Mutational analysis of a nanobody modelled against a bacterial ribonuclease H

Target, ribonuclease H from a candidate-phylum bacterium: MEKPSVTTPKNDNVVVGDTTVSGEVIIYADGGSRGNPGQSASGFVIKDADDRVLFKGGEYVGITTNNQAEYQAVKLALEKALELGAKKVKLRLDSLLVVNQLNGSYKIRNRDLWSIHMFIKDLIGRFESFSVSHVRREFNKEADAMVNKILDEHDG

Starting nanobody (VHH): QVQLVESGGGLVQAGGSLRLSCAASGRTSGIRAMGWFRQAPGKEREFVAVVAWDEDDTDYAHSVKGRFTISRDNAKNTVYLQMNSLKPEDTAVYYCAVDAGIRRRGSLLYWGQGTQVTVSS

Computed backbone of the complex, before any changes:
Amino acid sequence: MEKPSVTTPKNDNVVVGDTTVSGEVIIYADGGSRGNPGQSASGFVIKDADDRVLFKGGEYVGITTNNQAEYQAVKLALEKALELGAKKVKLRLDSLLVVNQLNGSYKIRNRDLWSIHMFIKDLIGRFESFSVSHVRREFNKEADAMVNKILDEHDG
Amino acid sequence: QVQLVESGGGLVQAGGSLRLSCAASGRTSGIRAMGWFRQAPGKEREFVAVVAWDEDDTDYAHSVKGRFTISRDNAKNTVYLQMNSLKPEDTAVYYCAVDAGIRRRGSLLYWGQGTQVTVSS
Repeated sequence: MEKPSVTTPKNDNVVVGDTTVSGEVIIYADGGSRGNPGQSASGFVIKDADDRVLFKGGEYVGITTNNQAEYQAVKLALEKALELGAKKVKLRLDSLLVVNQLNGSYKIRNRDLWSIHMFIKDLIGRFESFSVSHVRREFNKEADAMVNKILDEHDG
Repeated sequence: QVQLVESGGGLVQAGGSLRLSCAASGRTSGIRAMGWFRQAPGKEREFVAVVAWDEDDTDYAHSVKGRFTISRDNAKNTVYLQMNSLKPEDTAVYYCAVDAGIRRRGSLLYWGQGTQVTVSS
């Protein structure tokens, strides 16, 4: 495991050291596919309370749906937030459906989402506080850009 | 205000079977799903299986598909995990979890205290 550094990273502006003085992070996450189902990727950005980027990440998730990619993005982001030592999480998504499924307002109708949904709820319970809210797509551009970057790199 | 009591854990030889049970009490009228997680020594808790409370839909972790079967009895507010073809790597504390549908706490799971399963070679 690489130790945190206070020096400027070579190829990314993420600083791992004293990243969450209050233990609070704000997470933007997004998933997308080219076709539904189609080639899909998940992307996220973790920021501190001062809007400073702490981490950008994501992964190619294969042939799946937009909704599945969105759930995978949330899972990856929460796992990274735990790794970074976050205590309080504010999660922001541009899918109102996923927001309401995660806050318990909507029932999960797709059986393929139940395992990841239960996994995410376990992760949520490990934080001191958690909230999820909807943001318009223009306010989720960094996470969307990670999705598109991953898909472009995969497709060539 | 939801309480979960697991039972059925124990020591079993590799290749054997165990059946876990978990009964929910308290505020149970809004249960949406019940499931099982497990935690082996030195490892993080991982998902095992889930069943929806209003349909017979189930899902499983890849590592247990074909060996474990989850089922429910809504009249008893009880979920079961039939574990067949057990392997030493299945050794863990098994935790029951419920999505209880409690207003304003819909993002949370409620947990039992766990039951030990030990699979010897």

The site spans target residues Gln101 to Arg126. A helical face presents Trp114 and Met118 among the polar Ser115, His117, Lys121 and Asp122, while the adjoining loop and helix start carry the basic Lys107, Arg109 and Arg111. The nanobody meets this surface with all three CDRs and with framework residues including Phe37, Arg45, Phe47 and Trp111. Numbering is sequential along each chain and follows no antibody scheme. All structures and binding outcomes here come from computation, not measurement. Each candidate carries mutations in the nanobody and is compared with the working design, the best one up to that point.

What R32L/E55D produces is much weaker predicted binding. In the starting design, CDR1 Arg32 hydrogen-bonds to the backbone of target Gly104, and CDR2 Glu55 forms a salt bridge with target Lys107. Leucine has no side-chain donor, and aspartate keeps the charge but reaches less far. Either could be responsible, and the candidate has no reliable pose to inspect. The starting design remains the working design.

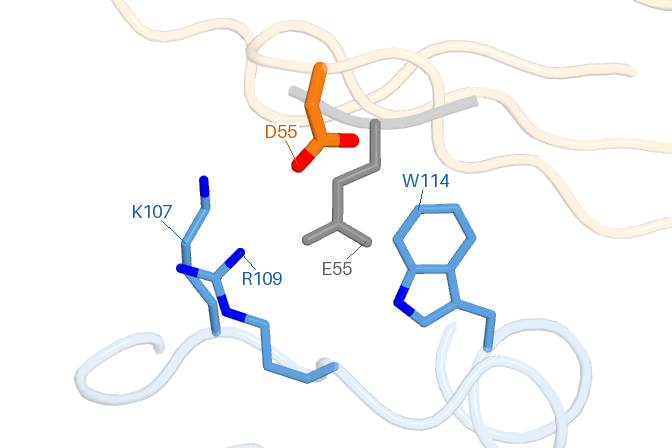
E55D near target Lys107, Arg109 and Trp114, with the old side chain gray, the new one orange and target residues blue. Throughout, dashed lines are the polar contacts of just the one model drawn; the discussion ignores those that don't recur across predictions.

Variant D57H/D99E shows a large gain in predicted affinity. In CDR3, Asp99 makes only a salt bridge with target Lys121. Glu99, longer by a methylene, keeps that bridge, lies against Lys121 and reaches target His117 with a hydrogen bond. In CDR2, His57 gives up the salt bridge of Asp57 with target Arg111 but rests against both Arg109 and Arg111. Nearby contacts also rearrange: nanobody Arg32 trades its bond to target Gly104 for bonds to the Gln101 and Tyr106 backbones, and nanobody Ser107 trades a bond to target Leu102 for one from its own backbone to Lys121. The extra reach of glutamate is a plausible cause, but the mutations cannot be separated. Both enter the working design.

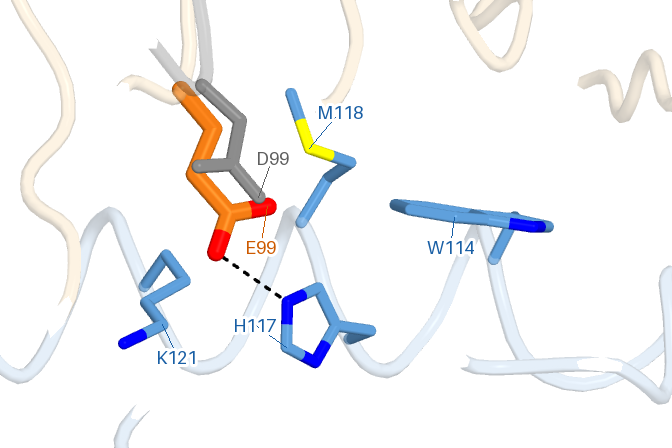
D99E with target Trp114, His117, Met118 and Lys121.

The prediction for D59G/G106Y is that binding is sharply down. CDR2 Asp59 hydrogen-bonds to the side chain and backbone of target Ser115, which a glycine side chain cannot do. CDR3 Gly106 makes a main-chain hydrogen bond with target Asn103, a close approach that may leave little room for a tyrosine ring. The model cannot place this candidate with confidence, and neither mutation is kept.

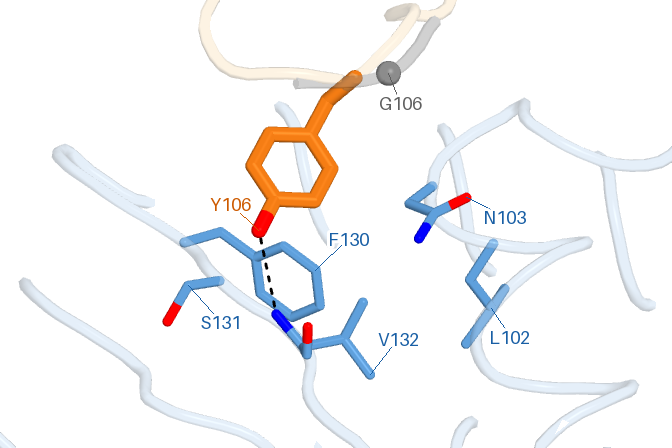
G106Y with target Leu102, Asn103, Phe130, Ser131 and Val132.

E99L/S107Y counts as a heavy loss for modelled binding. Both positions engage target Lys121 in the working design, Glu99 through its charge and Ser107 through its backbone and hydroxyl. Leucine can form neither the salt bridge nor the bond to target His117, and tyrosine carries its hydroxyl much farther out than serine. No dependable pose emerges, perhaps because the polar surroundings of the lysine are dismantled. The working design stands.

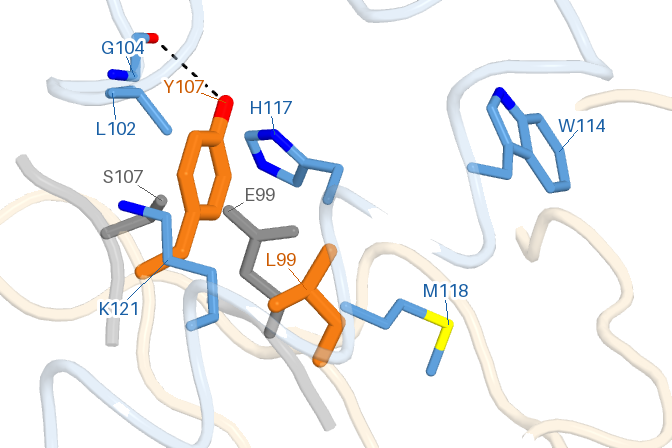
E99L and S107Y with target Leu102, Gly104, Trp114, His117, Met118 and Lys121.

A33V/D59N produces much weaker computed binding. CDR1 Ala33 touches target Trp114, and the larger Val33 also reaches Met118. Asn59 abandons the bonds that Asp59 makes to target Ser115 and bonds to the Arg111 backbone instead. The whole pose shifts: nanobody Arg32 loses its bonds to target Gln101 and Tyr106, and nanobody Phe37 moves from target Asp122 to Phe119. The new contacts apparently do not compensate for the old ones, although either the added bulk or the lost carboxylate could drive the shift. Both mutations are discarded.

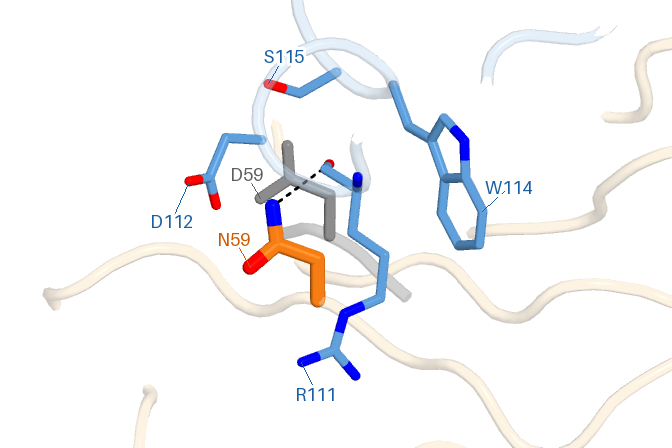
D59N with target Arg111, Asp112, Trp114 and Ser115.

For H57Q/R105W, the model returns a large loss in affinity. Gln57 gains a hydrogen bond to the backbone of target Arg109 but loses the contact that His57 has with Arg111. CDR3 position 105 only grazes target Asn103, whether it holds arginine or tryptophan. These modest differences do not explain so large a fall. The working design is unchanged.

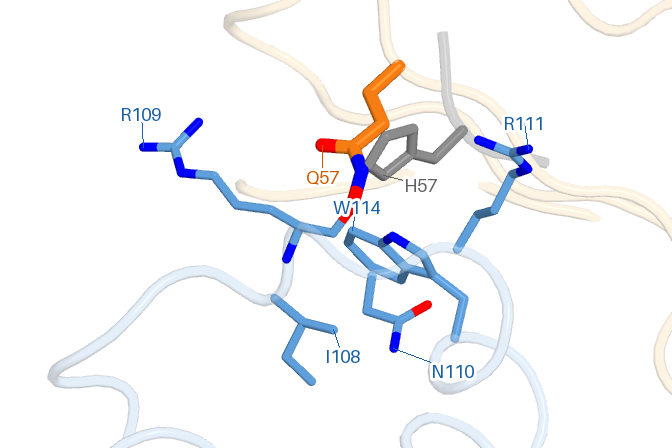
H57Q with target Ile108, Arg109, Asn110, Arg111 and Trp114.

With V50G/S107A, predicted binding is far down. CDR2 Val50 sits against target Trp114 and Met118, the hydrophobic center of the site, and glycine would leave a gap there. Alanine at nanobody position 107 removes the hydroxyl that bonds to target Lys121. Either loss might account for the uncertain placement of this candidate, which is set aside.

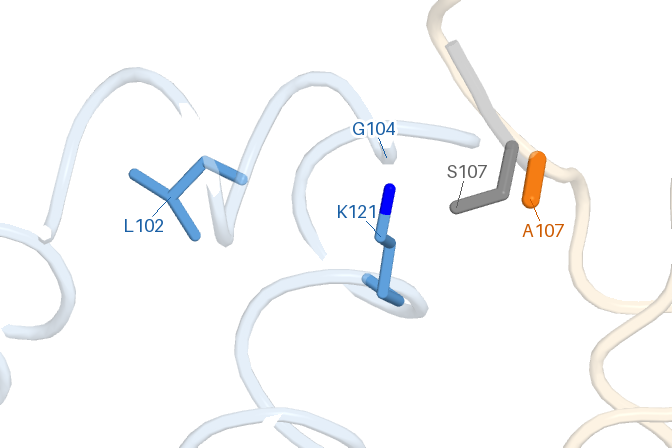
S107A with target Leu102, Gly104 and Lys121.

S107G/L109Q rates as a major setback for predicted binding. CDR3 Leu109 lies across target Met118, Lys121 and Asp122, and glutamine puts a polar amide where that nonpolar cover was. Glycine removes the Ser107 hydroxyl and may also loosen the loop. The model finds no convincing arrangement for the complex, and the working design retains Ser107 and Leu109.

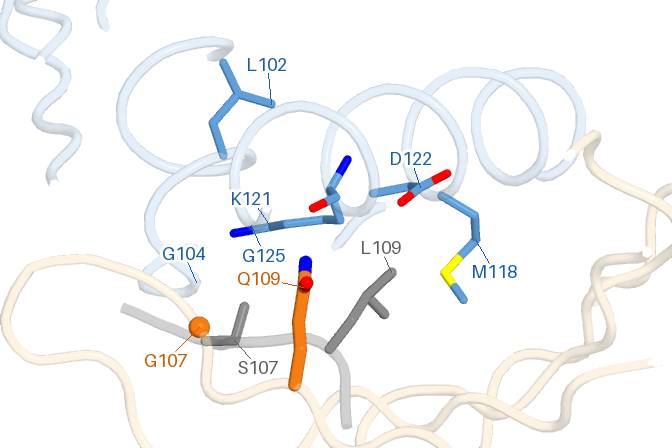
L109Q and S107G, laid onto the earlier design's pose, with target Leu102, Gly104, Met118, Lys121, Asp122 and Gly125.

The result of R32L/H57D is much weaker modelled binding, with no trustworthy pose. Leucine cannot replace the bonds from Arg32 to the backbones of target Gln101 and Tyr106. Aspartate restores the starting residue at position 57, where histidine rests against target Arg109 and Arg111. Since the starting design accommodates Asp57 and both R32L candidates fare badly, suspicion falls on the loss of arginine, though it is not tested alone. Neither mutation is carried forward.

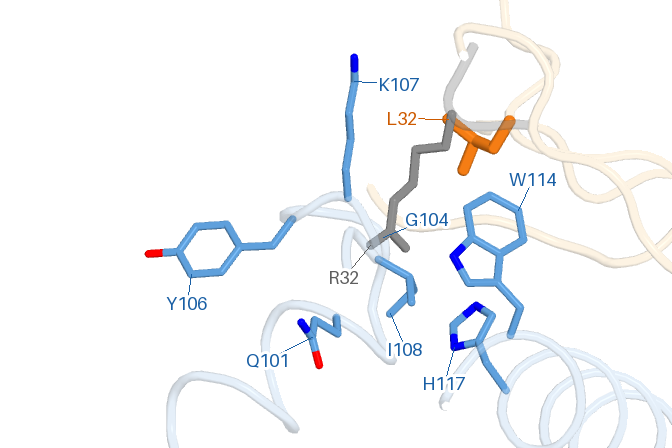
R32L with target Gln101, Gly104, Tyr106, Lys107, Ile108, Trp114 and His117.

Variant R32K/T58I registers a large loss in computed affinity. Lysine preserves the charge of Arg32 but lacks the broad, flat guanidinium group suited to spanning the target Gln101 and Tyr106 backbones. CDR2 Thr58 hardly meets target Arg111, so isoleucine has little direct contact to disturb, although it could alter the loop. The pose is unresolved, and the result suggests that charge alone is insufficient at position 32. The working design stays as it is.

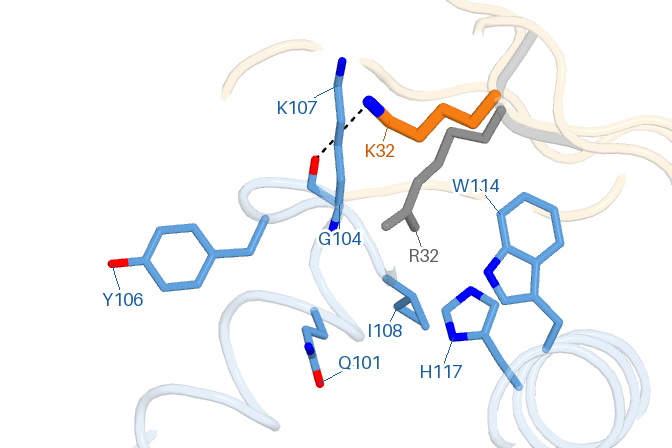
R32K with target Gln101, Gly104, Tyr106, Lys107, Ile108, Trp114 and His117.

The call for A52G/L109S is a steep drop in predicted binding. Glycine removes the CDR2 methyl group that touches target Trp114, and serine is too short and polar to cover target Met118 and Lys121 as Leu109 does. Both changes strip nonpolar surface from the same target helix, which may be why no credible pose results. Neither is adopted.

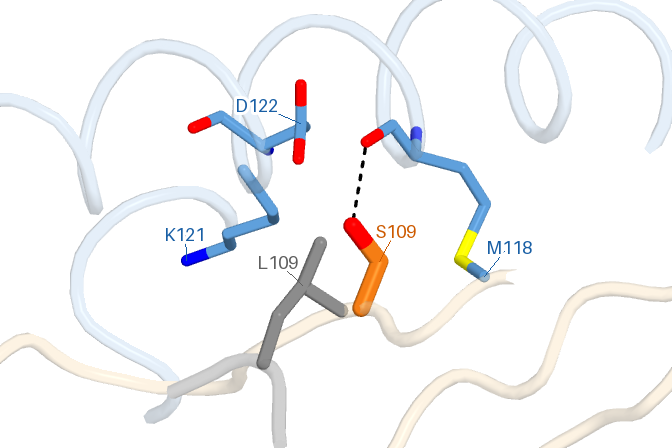
L109S with target Met118, Lys121 and Asp122.

R105N/S107K ranks far below the working design in expected binding. Nanobody Arg105 has only marginal contact with target Asn103, so its replacement removes little from the interface. Lysine at nanobody position 107 substitutes a long, positive side chain for the hydroxyl that bonds to target Lys121. Crowding or repulsion is plausible, but the pose is too uncertain to show either. The candidate is dropped.

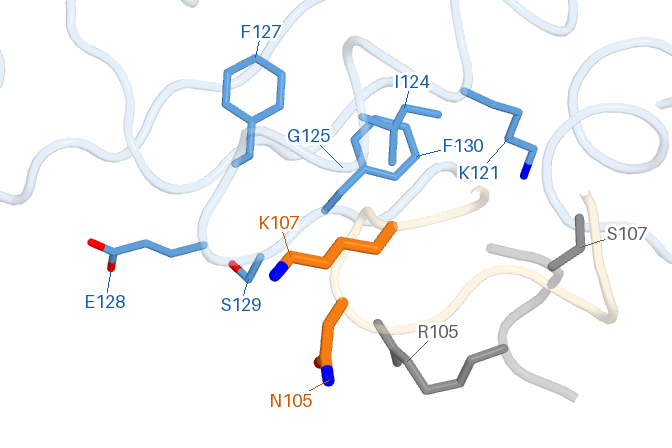
S107K and R105N, laid onto the earlier design's pose, with target Lys121, Ile124, Gly125 and Phe127 to Phe130.

What H57N/S107T produces is tighter predicted binding. Where His57 rests against target Arg109 and Arg111, Asn57 keeps the Arg111 contact and hydrogen-bonds to the backbones of Ile108 and Arg109. Its short amide may fit this loop better than that of Gln57, which bonds to Arg109 but leaves Arg111. Thr107 preserves the backbone and hydroxyl bonds of serine to target Lys121, and its branched side chain may steady CDR3. The visible change is at position 57, but credit belongs to the pair. Both join Glu99 in the working design.

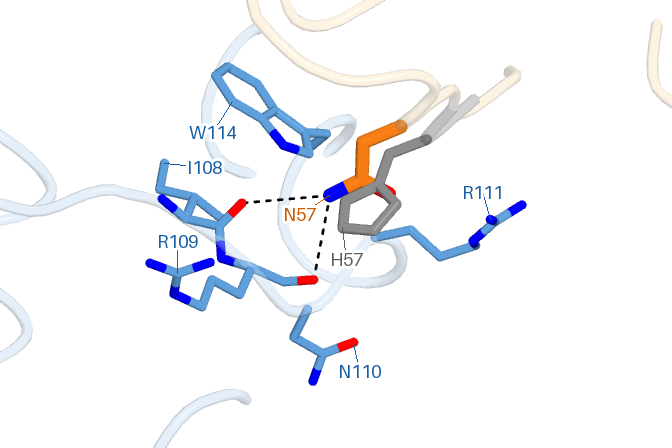
H57N with target Ile108, Arg109, Asn110, Arg111 and Trp114.

Variant T107A/L109G gives a large loss in modelled affinity. Alanine lacks the hydroxyl with which Thr107 bonds to target Lys121, and glycine removes the entire leucine side chain from target Met118, Lys121 and Asp122. CDR3 probably loses much of its hold on the helix, and the complex cannot be modelled with confidence. The working design is retained.

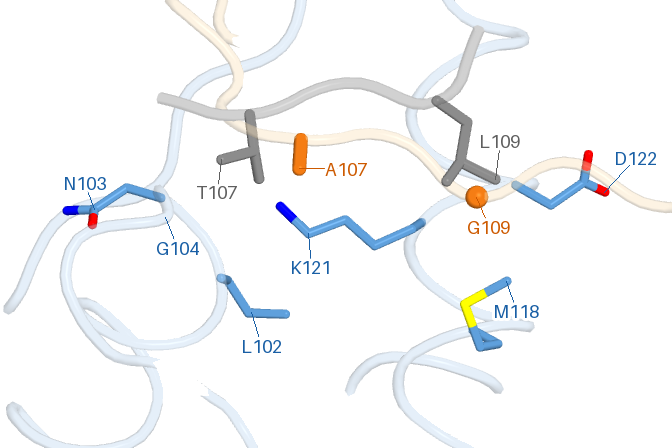
L109G and T107A with target Leu102, Asn103, Gly104, Met118, Lys121 and Asp122.

For E99T/L109M, computed binding is sharply down. Threonine has neither the charge nor the length with which Glu99 engages target Lys121 and His117. Methionine is hydrophobic like Leu109, but unbranched and more flexible. With no reliable pose, it is unclear whether methionine fits poorly or the loss of glutamate is enough by itself. Neither mutation is kept.

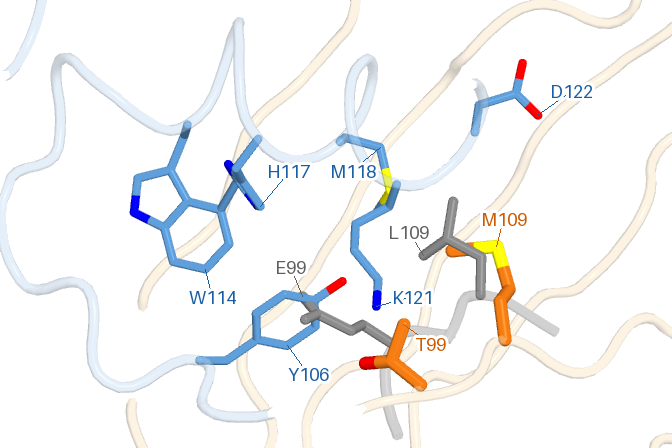
L109M and E99T with target Tyr106, Trp114, His117, Met118, Lys121 and Asp122.

The best design overall is the H57N/S107T candidate, which differs from the start by D57N/D99E/S107T. It has a confidently modelled interface and far better predicted binding than the starting nanobody.

Final nanobody: QVQLVESGGGLVQAGGSLRLSCAASGRTSGIRAMGWFRQAPGKEREFVAVVAWDEDNTDYAHSVKGRFTISRDNAKNTVYLQMNSLKPEDTAVYYCAVEAGIRRRGTLLYWGQGTQVTVSS

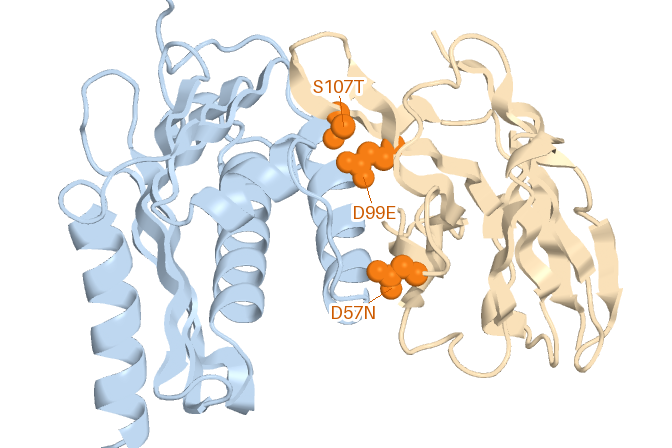
The final complex, with the target pale blue, the nanobody pale orange and the side chains that differ from the start as orange spheres.

The predictions favor a close nonpolar fit over target Trp114 and Met118, ringed by well-placed polar groups. The nanobody supplies that fit through small side chains at Ala33 and Ala52, branched ones at Val50 and Leu109, and the framework rings of Phe37 and Phe47. Target Lys121 is best served by glutamate at nanobody position 99, long enough to reach His117 as well, and by a small hydroxyl side chain at 107, threonine in the best design. The exposed backbone around the target loop suits the hydrogen-bonding groups of nanobody Arg32 and Asn57, while target Ser115 pairs with nanobody Asp59. Salt bridges from nanobody Asp54 to target Lys107 and from nanobody Arg45 to target Asp122 persist, but these positions are not varied.

The predictions disfavor replacing nanobody Arg32 or Asp59 even with close relatives, losing the carboxylate at 99, removing the hydroxyl or adding a large side chain at 107, putting bulk at Gly106, and making the hydrophobic center smaller or more polar. Because every candidate carries two mutations, each preference for a single position remains an inference.